A Two-Helix Binding Face Against a Bacillota Response Regulator

The surface covered by this minibinder, on a response regulator transcription factor from Bacillota, was mostly helical. It consisted of a hydrophobic strip bordered by charged side chains, with largely acidic loops at one end. All structures and binding outcomes here were predicted computationally, and none came from an experiment.

Target sequence: MTKILFVDDDERYQTVIKELLEVEGYTVVTAMNVASGLELYKNSKFDLVISDLKMETFDGLQFLQMIRKYNKQAKVIILTNSESPRDELRGLDLEASEYINKTTEIDIMLKRIERVLMMDVDAQPKREILRSNFEDLSLDLRNFRVKKNDVEYNLTQTEFNVLAYLMKNKNEVVSRETILEAVWNVSGTLGDIRAVDTYVKRIRSKLRISSIFTVRGVGYEWVEK

Starting binder: SSGESDAQLFQIRAKLIDYADKKFRREVRDARRAGDTALEARLVASFWGFLVRVYSVFFPEKSAAEIEAMATRYVESALRKVQ

Computed backbone of the complex, before any changes:
């Protein structure tokens, strides 16, 4: 089912939009601020993010940028009361999937949401498949699907991104700091590099693979056999 | 934005309820034409629950009984409009 993350700091508006979208058959998860929204995004898979523009601490366009570091192809809609051409131009320059005024008629708003959901996310080159013949493993980078021995496995988006990064850098030792920076979009000096170890352990356990080698004191290596 | 006025929020609520009402009435009409009384009952309960959830957030000062009465009156009015 289509799952939507909706971030807005107004409880009444949040309820109205959640109820509207659920009437239309979407599953909606809400957050009151960018920090909570980003945490939810990291720990679950969403087909669409809808964010209010004006919020305390971080605005919706900064949130868009944060999301895009985790998933460059993320579908993000900005909802706003804003009448500011400057903010609308910022949204276009940052390639928000859609920029919708909160006064837009409900039927039109729903049509724009549907159009964004149907949007072809292949704005980049053709679908890329990462393979390991030894592991009988394939990764569909567009759809975040993992198959091993023709069986599909469920990885979180972060688990998928760690696995994909290691496979893209096969036969190279990649530091935990580098993995953290590439996958979590945080500086290796500011983040907890032990998170990398946790996710490697989860990947090994879920997929029962042996191609990820630990290089003590340095990092990890996907060894192509 | 935390800046939405009460007038804007009440207007948006009214638009939501109107949208859901039109959808509800179409679905009830279709259920009646199919003779599906079980579906009509589920549609009524679902629409009633939707109204209670919306009213509860917009009228936090009202009791549960008052909110439920408001929802019941709305559903009864909507059903009278189904042809």
């Amino acid at each position: 089912m289509t799952k939507i993350l909706f971030v807005d700091d107004d409880e009444r508006y949040q309820t109205v939009i959640k109820e509207l979208l659920e009437v239309e058959g979407y599953t909606v998860v809400t957050a009151m601020n960018v920090a909570s929204g980003l945490e939810l995004y990291k720990n679950s898979k969403f087909d669409l993010v809808i964010s209010d523009l004006k919020m305390e601490t971080f605005d919706g366009l900064q949130f868009l940028q944060m999301i895009r570091k985790y998933n460059k192809q993320a579908k993000v809609i900005i909802l706003t009361n804003s009448e500011s051409p400057r903010d609308e131009l910022r949204g276009l320059d940052l390639e928000a999937s859609e920029y919708i005024n909160k006064t837009t008629e409900i039927d039109i708003m729903l049509k724009r949401i549907e159009r964004v959901l149907m949007m072809d996310v292949d704005a980049q080159p053709k679908r890329e498949i990462l393979r390991s013949n030894f592991e009988d493993l394939s990764l569909d980078l567009r759809n975040f699907r993992v198959k091993k021995n023709d069986v599909e496995y469920n990885l979180t988006q972060t688990e998928f991104n760690v696995l994909a990064y290691l496979m893209k850098n096969k036969n190279e030792v990649v530091s935990r700091e580098t993995i953290l920076e590439a996958v979590w979009n945080v500086s290796g000096t500011l983040g907890d590099i032990r998170a990398v170890d946790t996710y490697v352990k989860r990947i090994r356990s879920k997929l029962r693979i042996s191609s990820i080698f630990t290089v003590r004191g340095v990092g990890y290596e996907w060894v192509e056999k | 934005s935390s800046g939405e006025s009460d007038a804007q929020l009440f207007q948006i609520r009214a638009k939501l309820i109107d949208y859901a009402d039109k959808k509800f009435r179409r679905e009830v009409r279709d259920a009646r034409r199919a003779g599906d009384t079980a579906l009509e009952a589920r549609l009524v309960a679902s629409f009633w629950g939707f109204l209670v959830r919306v009213y509860s957030v917009f009228f936090p000062e009202k009791s549960a009984a008052e909110i439920e009465a408001m929802a019941t009156r709305y559903v009864e009015s909507a059903l009278r409009k189904v042809q």

In the starting design, the binder's first helix laid Leu9, Ile12, Leu16 and Tyr19 along target Tyr13, Val16, Leu20 and Ile106. Its second helix brought Phe50, Arg53, Val54, Val57 and Phe58 against the stretch from target Arg12 to Val23, and its N-terminal loop lay beside the acidic loops. Each variant was made from, and compared with, the best binder so far, called the template. Residues below belong to the binder unless marked as the target's.

With F10Y, K15V and K23Q in the first helix, predicted binding was much weaker. Position 10 only grazed target Arg12 with either ring. Val15 settled against target Ile106, but Gln23 gave up the packing of Lys23 on target Val23. No single substitution could be blamed, and the starting design remained the template.

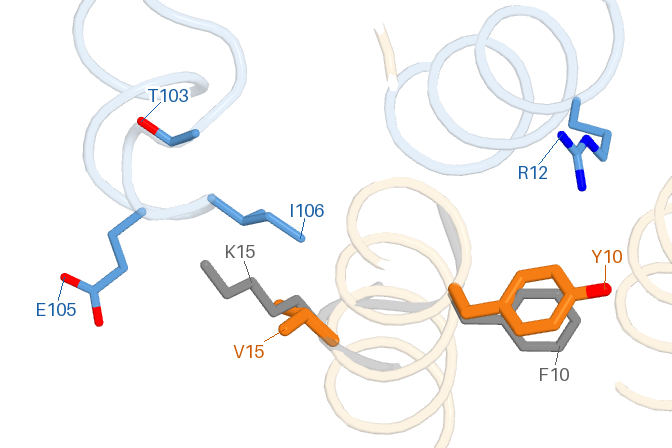
K15V and F10Y near target Arg12, Thr103 and Ile106, with old side chains in gray, new ones in orange and target residues in blue. Only one of the repeated predictions is pictured each time, with dashes for its possible hydrogen bonds; the text counts only contacts that most of the models share.

The combination of D6E, L9V and L16E sent computed binding sharply down. Asp6 had formed a salt bridge with target Arg12, Leu9 had touched target Asp10, Arg12 and Tyr13, and Leu16 had covered target Val16 and Leu20. The variant could not be placed reliably on the target. One plausible cause was Glu16, since a carboxylate is costly to bury against hydrophobic side chains.

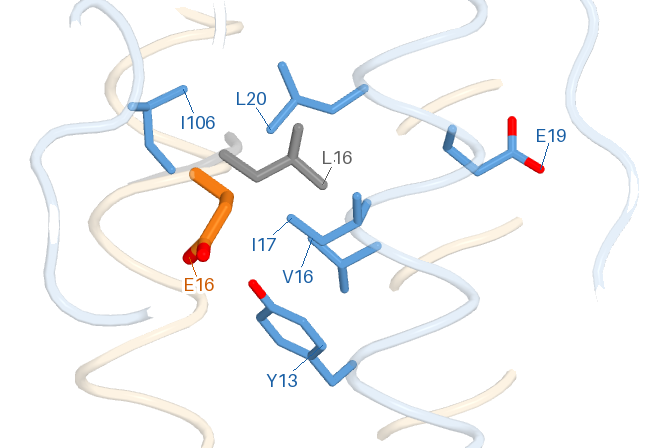
L16E shown with target Val16, Leu20 and Ile106.

R53V, in the second helix, was predicted to be tolerated, with binding about unchanged. Arg53 had both packed against target Glu19 and paired with its charge, whereas valine kept only the packing. That salt bridge therefore seemed dispensable, although a new one between Lys23 and target Glu24 may have compensated. The template kept Arg53.

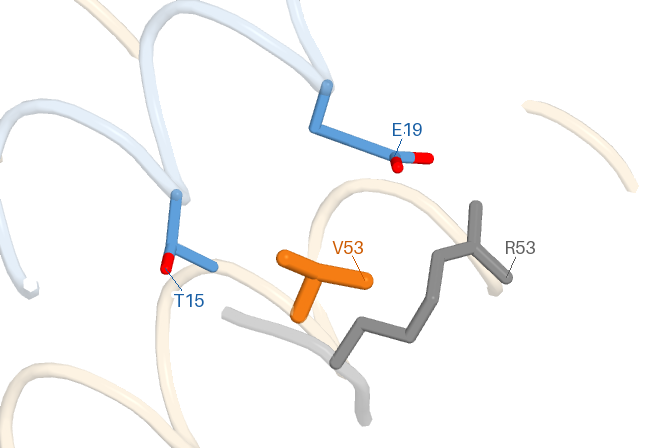
R53V beside target Thr15 and Glu19.

A variant carrying E4R, K15M and F58D underperformed badly in silico. Glu4 had paired with target Lys102 while lying close to target Asp8, Asp10 and Asp52, Lys15 had made only glancing contact, and Phe58 had rested on target Arg12 and Val16. No dependable binding geometry emerged. Putting aspartate in place of a ring that covered a valine may have hurt, but the three effects were not separated.

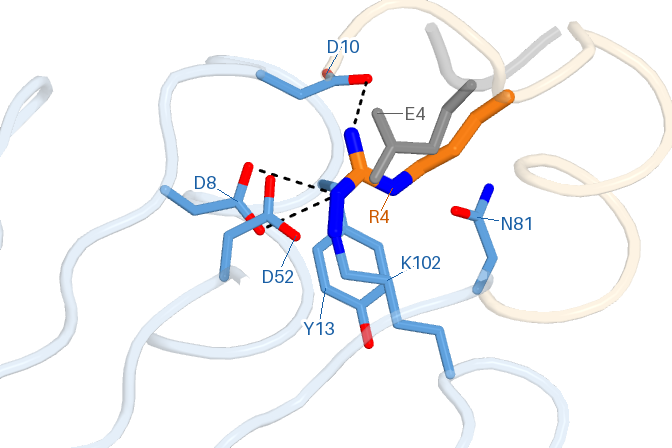
E4R among target Asp8, Asp10, Asp52 and Lys102.

Together, L9F, I12L and K15R were expected to enhance affinity, and this variant became the template. Where Lys15 had hardly reached the target, Arg15 hydrogen-bonded to the backbone of target Lys102, Thr103 and Thr104. A guanidinium group offers several donors, which suits a loop with exposed carbonyls. The other two positions narrowed their contacts, Phe9 to target Arg12 and Leu12 to target Tyr13. Arginine made the most visible change, but that alone did not establish it as the cause.

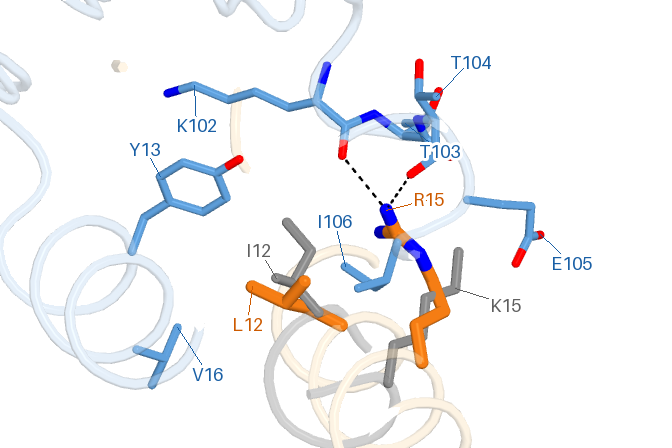
K15R and I12L with target Tyr13, Val16 and the stretch from Lys102 to Ile106.

F50Q was predicted to be severely damaging. From the second helix, Phe50 had spanned target Glu19 and Val23, while glutamine held only the valine. Tyr19 also lost its packing on target Glu24. The broad ring probably served to cover both the valine and the carbon stem of the glutamate, a job for which a flexible polar amide was poorly suited.

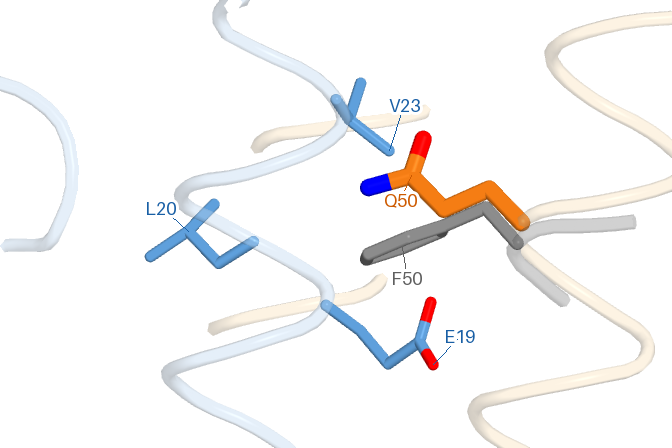
F50Q facing target Glu19, Leu20 and Val23.

Computed binding fell steeply with V57L and F58K, further along the second helix. Val57 had fitted against target Arg12, Thr15 and Val16, but the longer leucine retained only the threonine. Lys58 found no lasting partner where Phe58 had brushed target Val16. Arg15 also lost part of its hold on the target loop, which suggested that the binder had shifted as a whole.

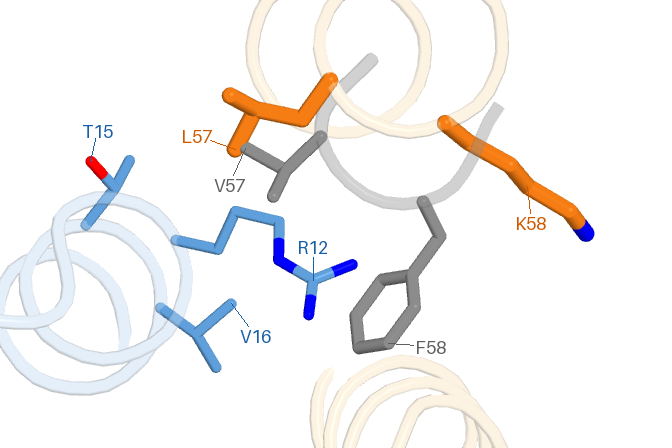
V57L and F58K next to target Arg12, Thr15 and Val16.

L12I, a return to the starting residue, made predicted binding far weaker. Both isomers packed on target Tyr13, and the small rearrangements elsewhere did not explain so large an effect. Isoleucine branches nearer the backbone and may have fitted this helical site less comfortably. Because the substitution stood alone, it showed that Leu12 mattered in this template.

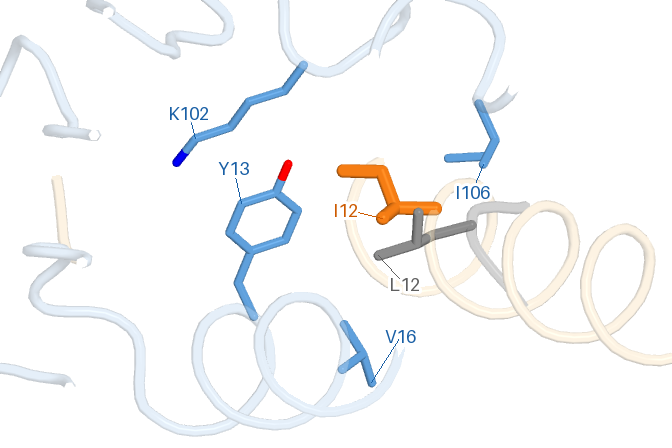
L12I with target Tyr13, Val16, Lys102 and Ile106.

Pairing F9Y with R53Y was expected to reduce affinity greatly. Tyr9 kept the contact with target Arg12 and added a hydrogen bond to target Asp10, while Tyr53 lay on target Thr15 and Glu19 without the former salt bridge. The salt bridge from Asp6 to target Arg12 also disappeared. Since valine had been tolerated at position 53, lost charge there seemed a less likely cause than ring bulk or the disturbance around position 9.

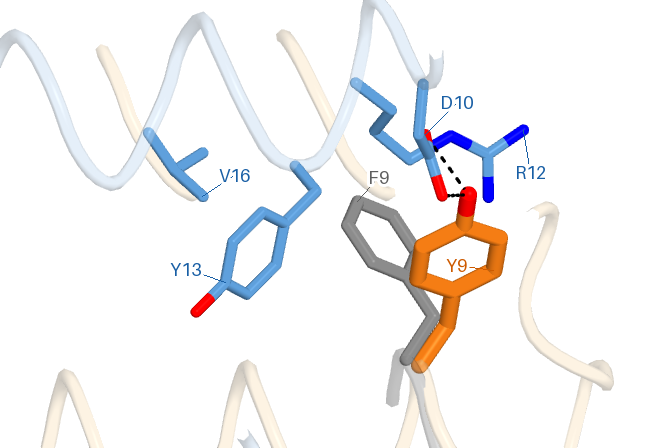
F9Y near target Asp10, Arg12 and Tyr13.

The variant with F9L, R15A and A20Y underperformed the template by a wide margin in silico. Leu9 touched target Tyr13 as well as Arg12, and Tyr20 reached target Val23 from a position that had made no stable contact. Ala15, however, could form none of arginine's hydrogen bonds to the target loop. That loss was a reasonable suspect, though crowding by Tyr20 could not be excluded.

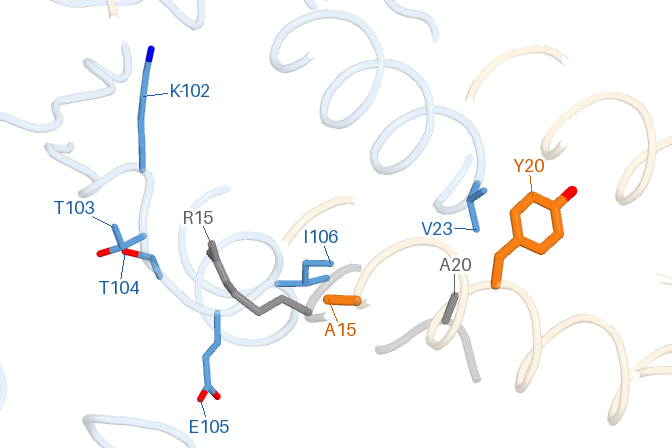
R15A and A20Y with target Val23 and the stretch from Lys102 to Ile106.

K23N with V57Y was predicted to be highly damaging. Lys23 had leaned on target Glu24, and Val57 had sat among target Arg12, Thr15 and Val16. The modelled complex was too uncertain to show new contacts. A tyrosine may have been too large for the valine's site, in keeping with the earlier leucine variant, but neither was tested alone.

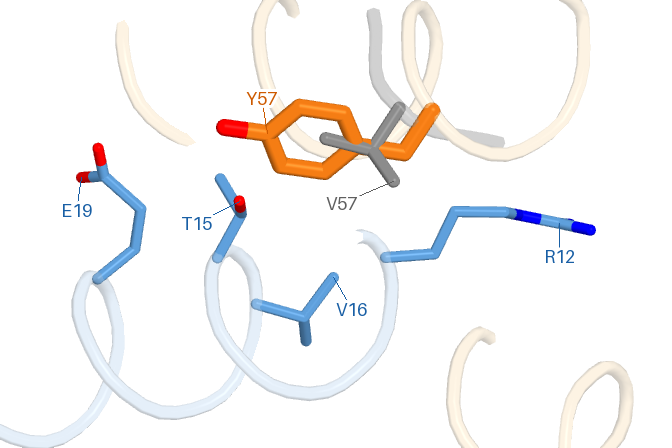
V57Y beside target Arg12, Thr15, Val16 and Glu19.

After K23M and F50V, computed binding went down markedly. Met23 only skimmed target Glu24, where lysine had packed, and Val50 scarcely reached target Glu19 and Val23. Taken with F50Q, this suggested that position 50 needed reach as well as hydrophobic character, although Met23 may have shared the responsibility.

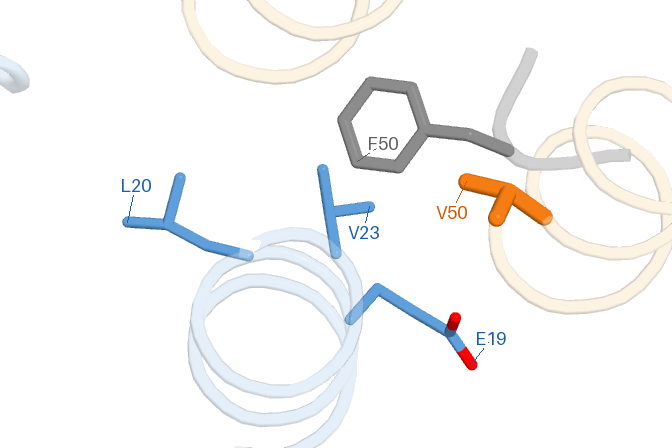
F50V opposite target Glu19, Leu20 and Val23.

R15Y and Y19L gave much weaker predicted binding. Tyr19 had packed among target Leu20, Glu24, Ile106, Asp107 and Leu110 and hydrogen-bonded to the glutamate. Leu19 instead touched target Val23, while Tyr15 exchanged the loop hydrogen bonds for packing on target Leu20 and Ile106. The binder appeared to have slid into a different position, in which the new hydrophobic contacts did not make up for those lost.

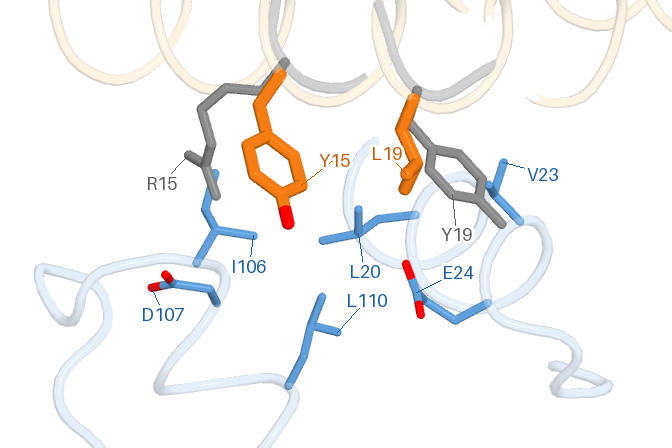
R15Y and Y19L near target Leu20, Val23, Glu24 and Ile106, with the old binder overlaid on the new pose.

The set R15A, Y19K and W48K was expected to reduce affinity. Ala15 again gave up the loop hydrogen bonds, and position 48 had no consistent target contact before or after. Lys19 lost most of the tyrosine's packing but still touched target Leu110 and formed salt bridges with target Glu24 and Asp107. This match to the acidic rim may explain why the decline was milder than for the preceding variant.

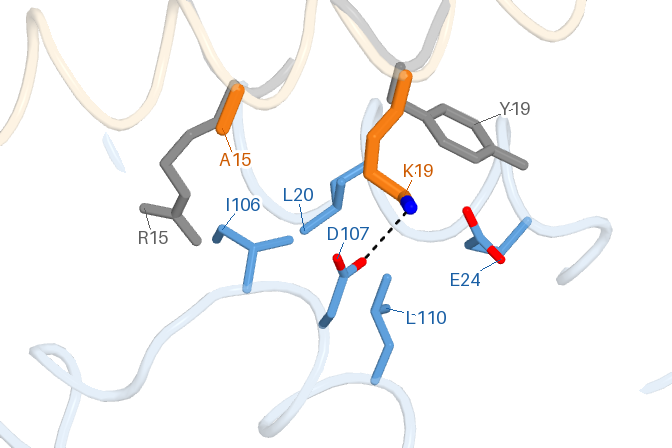
Y19K and R15A near target Glu24, Ile106, Asp107 and Leu110, with the old binder overlaid on the new pose.

E4L, in the N-terminal loop, outperformed the template in silico and was carried forward. Glu4 had made only faint contact with target Asp10, Asn81 and Lys102, whereas leucine packed on target Tyr13, Asn81 and Lys102. Nearby, Ser2 met target Asp10, and Gln8 hydrogen-bonded to target Asn81. The substitution probably helped both by adding nonpolar contact and by removing a negative charge from an acidic neighbourhood.

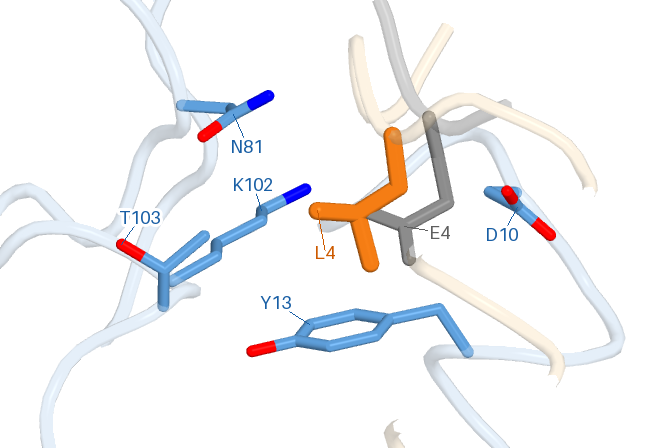
E4L among target Asp10, Tyr13, Asn81 and Lys102.

With F9L and L16A, computed binding went up, and both entered the template. Leu9 touched target Arg12 and Tyr13, as Phe9 had in the template. Ala16 kept target Leu20 but let go of target Val16 and Ile106. Elsewhere, Leu12, Val54 and Val57 gained contacts with target Val16, Glu19 and Glu11, respectively, while the contacts with target Asn81 and the bond from Arg15 to target Lys102 were lost. A smaller residue at position 16 may have let the helices settle better, though its effect was not isolated.

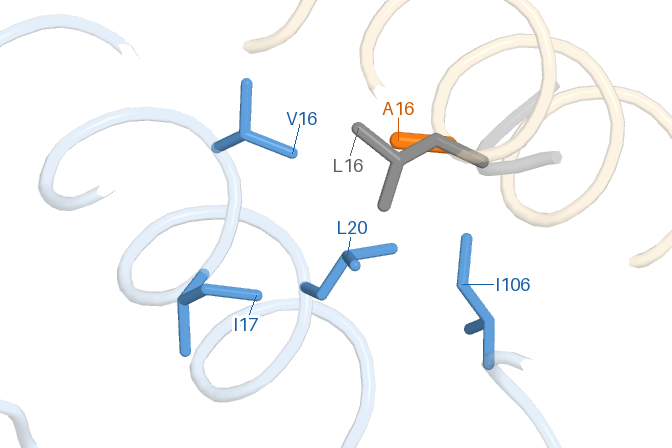
L16A facing target Val16, Ile17, Leu20 and Ile106.

Predicted binding was far weaker with L9I and A16Y. Tyr16 reached target Val16, Ile17 and Ile106 in addition to Leu20, but its neighbours lost packing: Ile9 on target Tyr13, Leu12 on target Val16, and Tyr19 on target Glu24. The large ring may have wedged the helix away, and the branching of Ile9 may also have contributed.

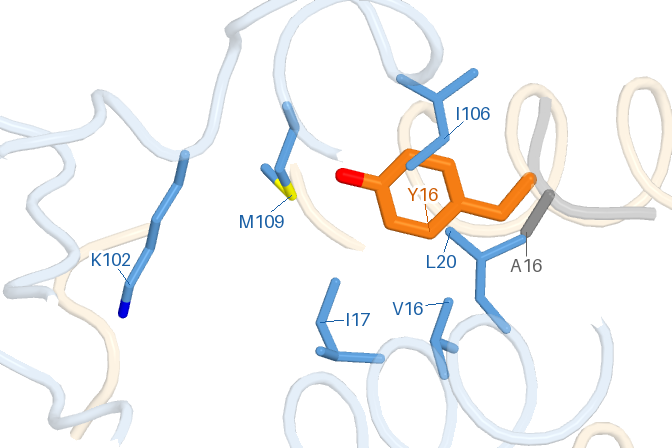
A16Y with target Val16, Ile17, Leu20 and Ile106.

The best design overall was thus the template obtained with F9L and L16A. It differed from the start by E4L, I12L, K15R and L16A, since position 9 had returned to leucine. Its predicted binding was far stronger than that of the starting design, and its interface was modelled with confidence.

Final binder: SSGLSDAQLFQLRARAIDYADKKFRREVRDARRAGDTALEARLVASFWGFLVRVYSVFFPEKSAAEIEAMATRYVESALRKVQ

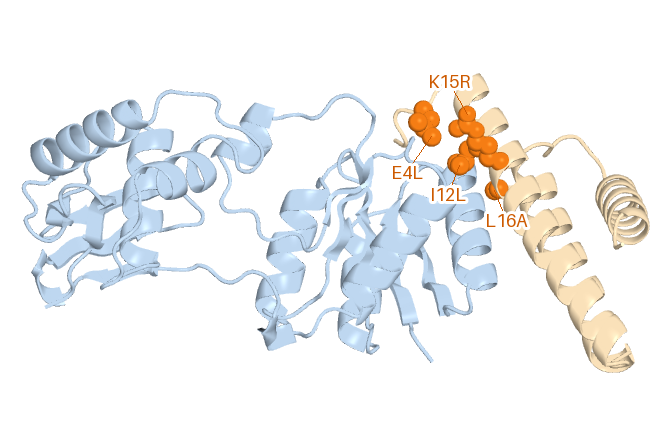
The whole final complex, with the target in pale blue, the binder in pale orange and side chains that differ from the start as orange spheres.

Against this target, the predictions favored a well-fitted nonpolar ridge running from the binder's N-terminal loop along its first helix. Single substitutions supported leucine over glutamate at position 4 and over isoleucine at position 12, both beside target Tyr13. Combined substitutions pointed, less firmly, to leucine or phenylalanine at 9, a small residue at 16 over target Leu20, and tyrosine at 19 for packing and a hydrogen bond to target Glu24. Arginine was the preferred choice at 15, although it was never tested alone and its loop bonds were not among the final design's main contacts.

On the second helix, the predictions favored phenylalanine at 50 across target Glu19 and Val23 and, more tentatively, a compact valine at 57 and a hydrophobic ring at 58. Position 53 could do without its salt bridge. They disfavored polar or short side chains at 50 and, in combined variants, charge at 16 or 58, large side chains at 16 or 57, and replacement of Lys23. Extra contact at one position was a poor guide to predicted affinity when it came at the expense of the neighbours' fit.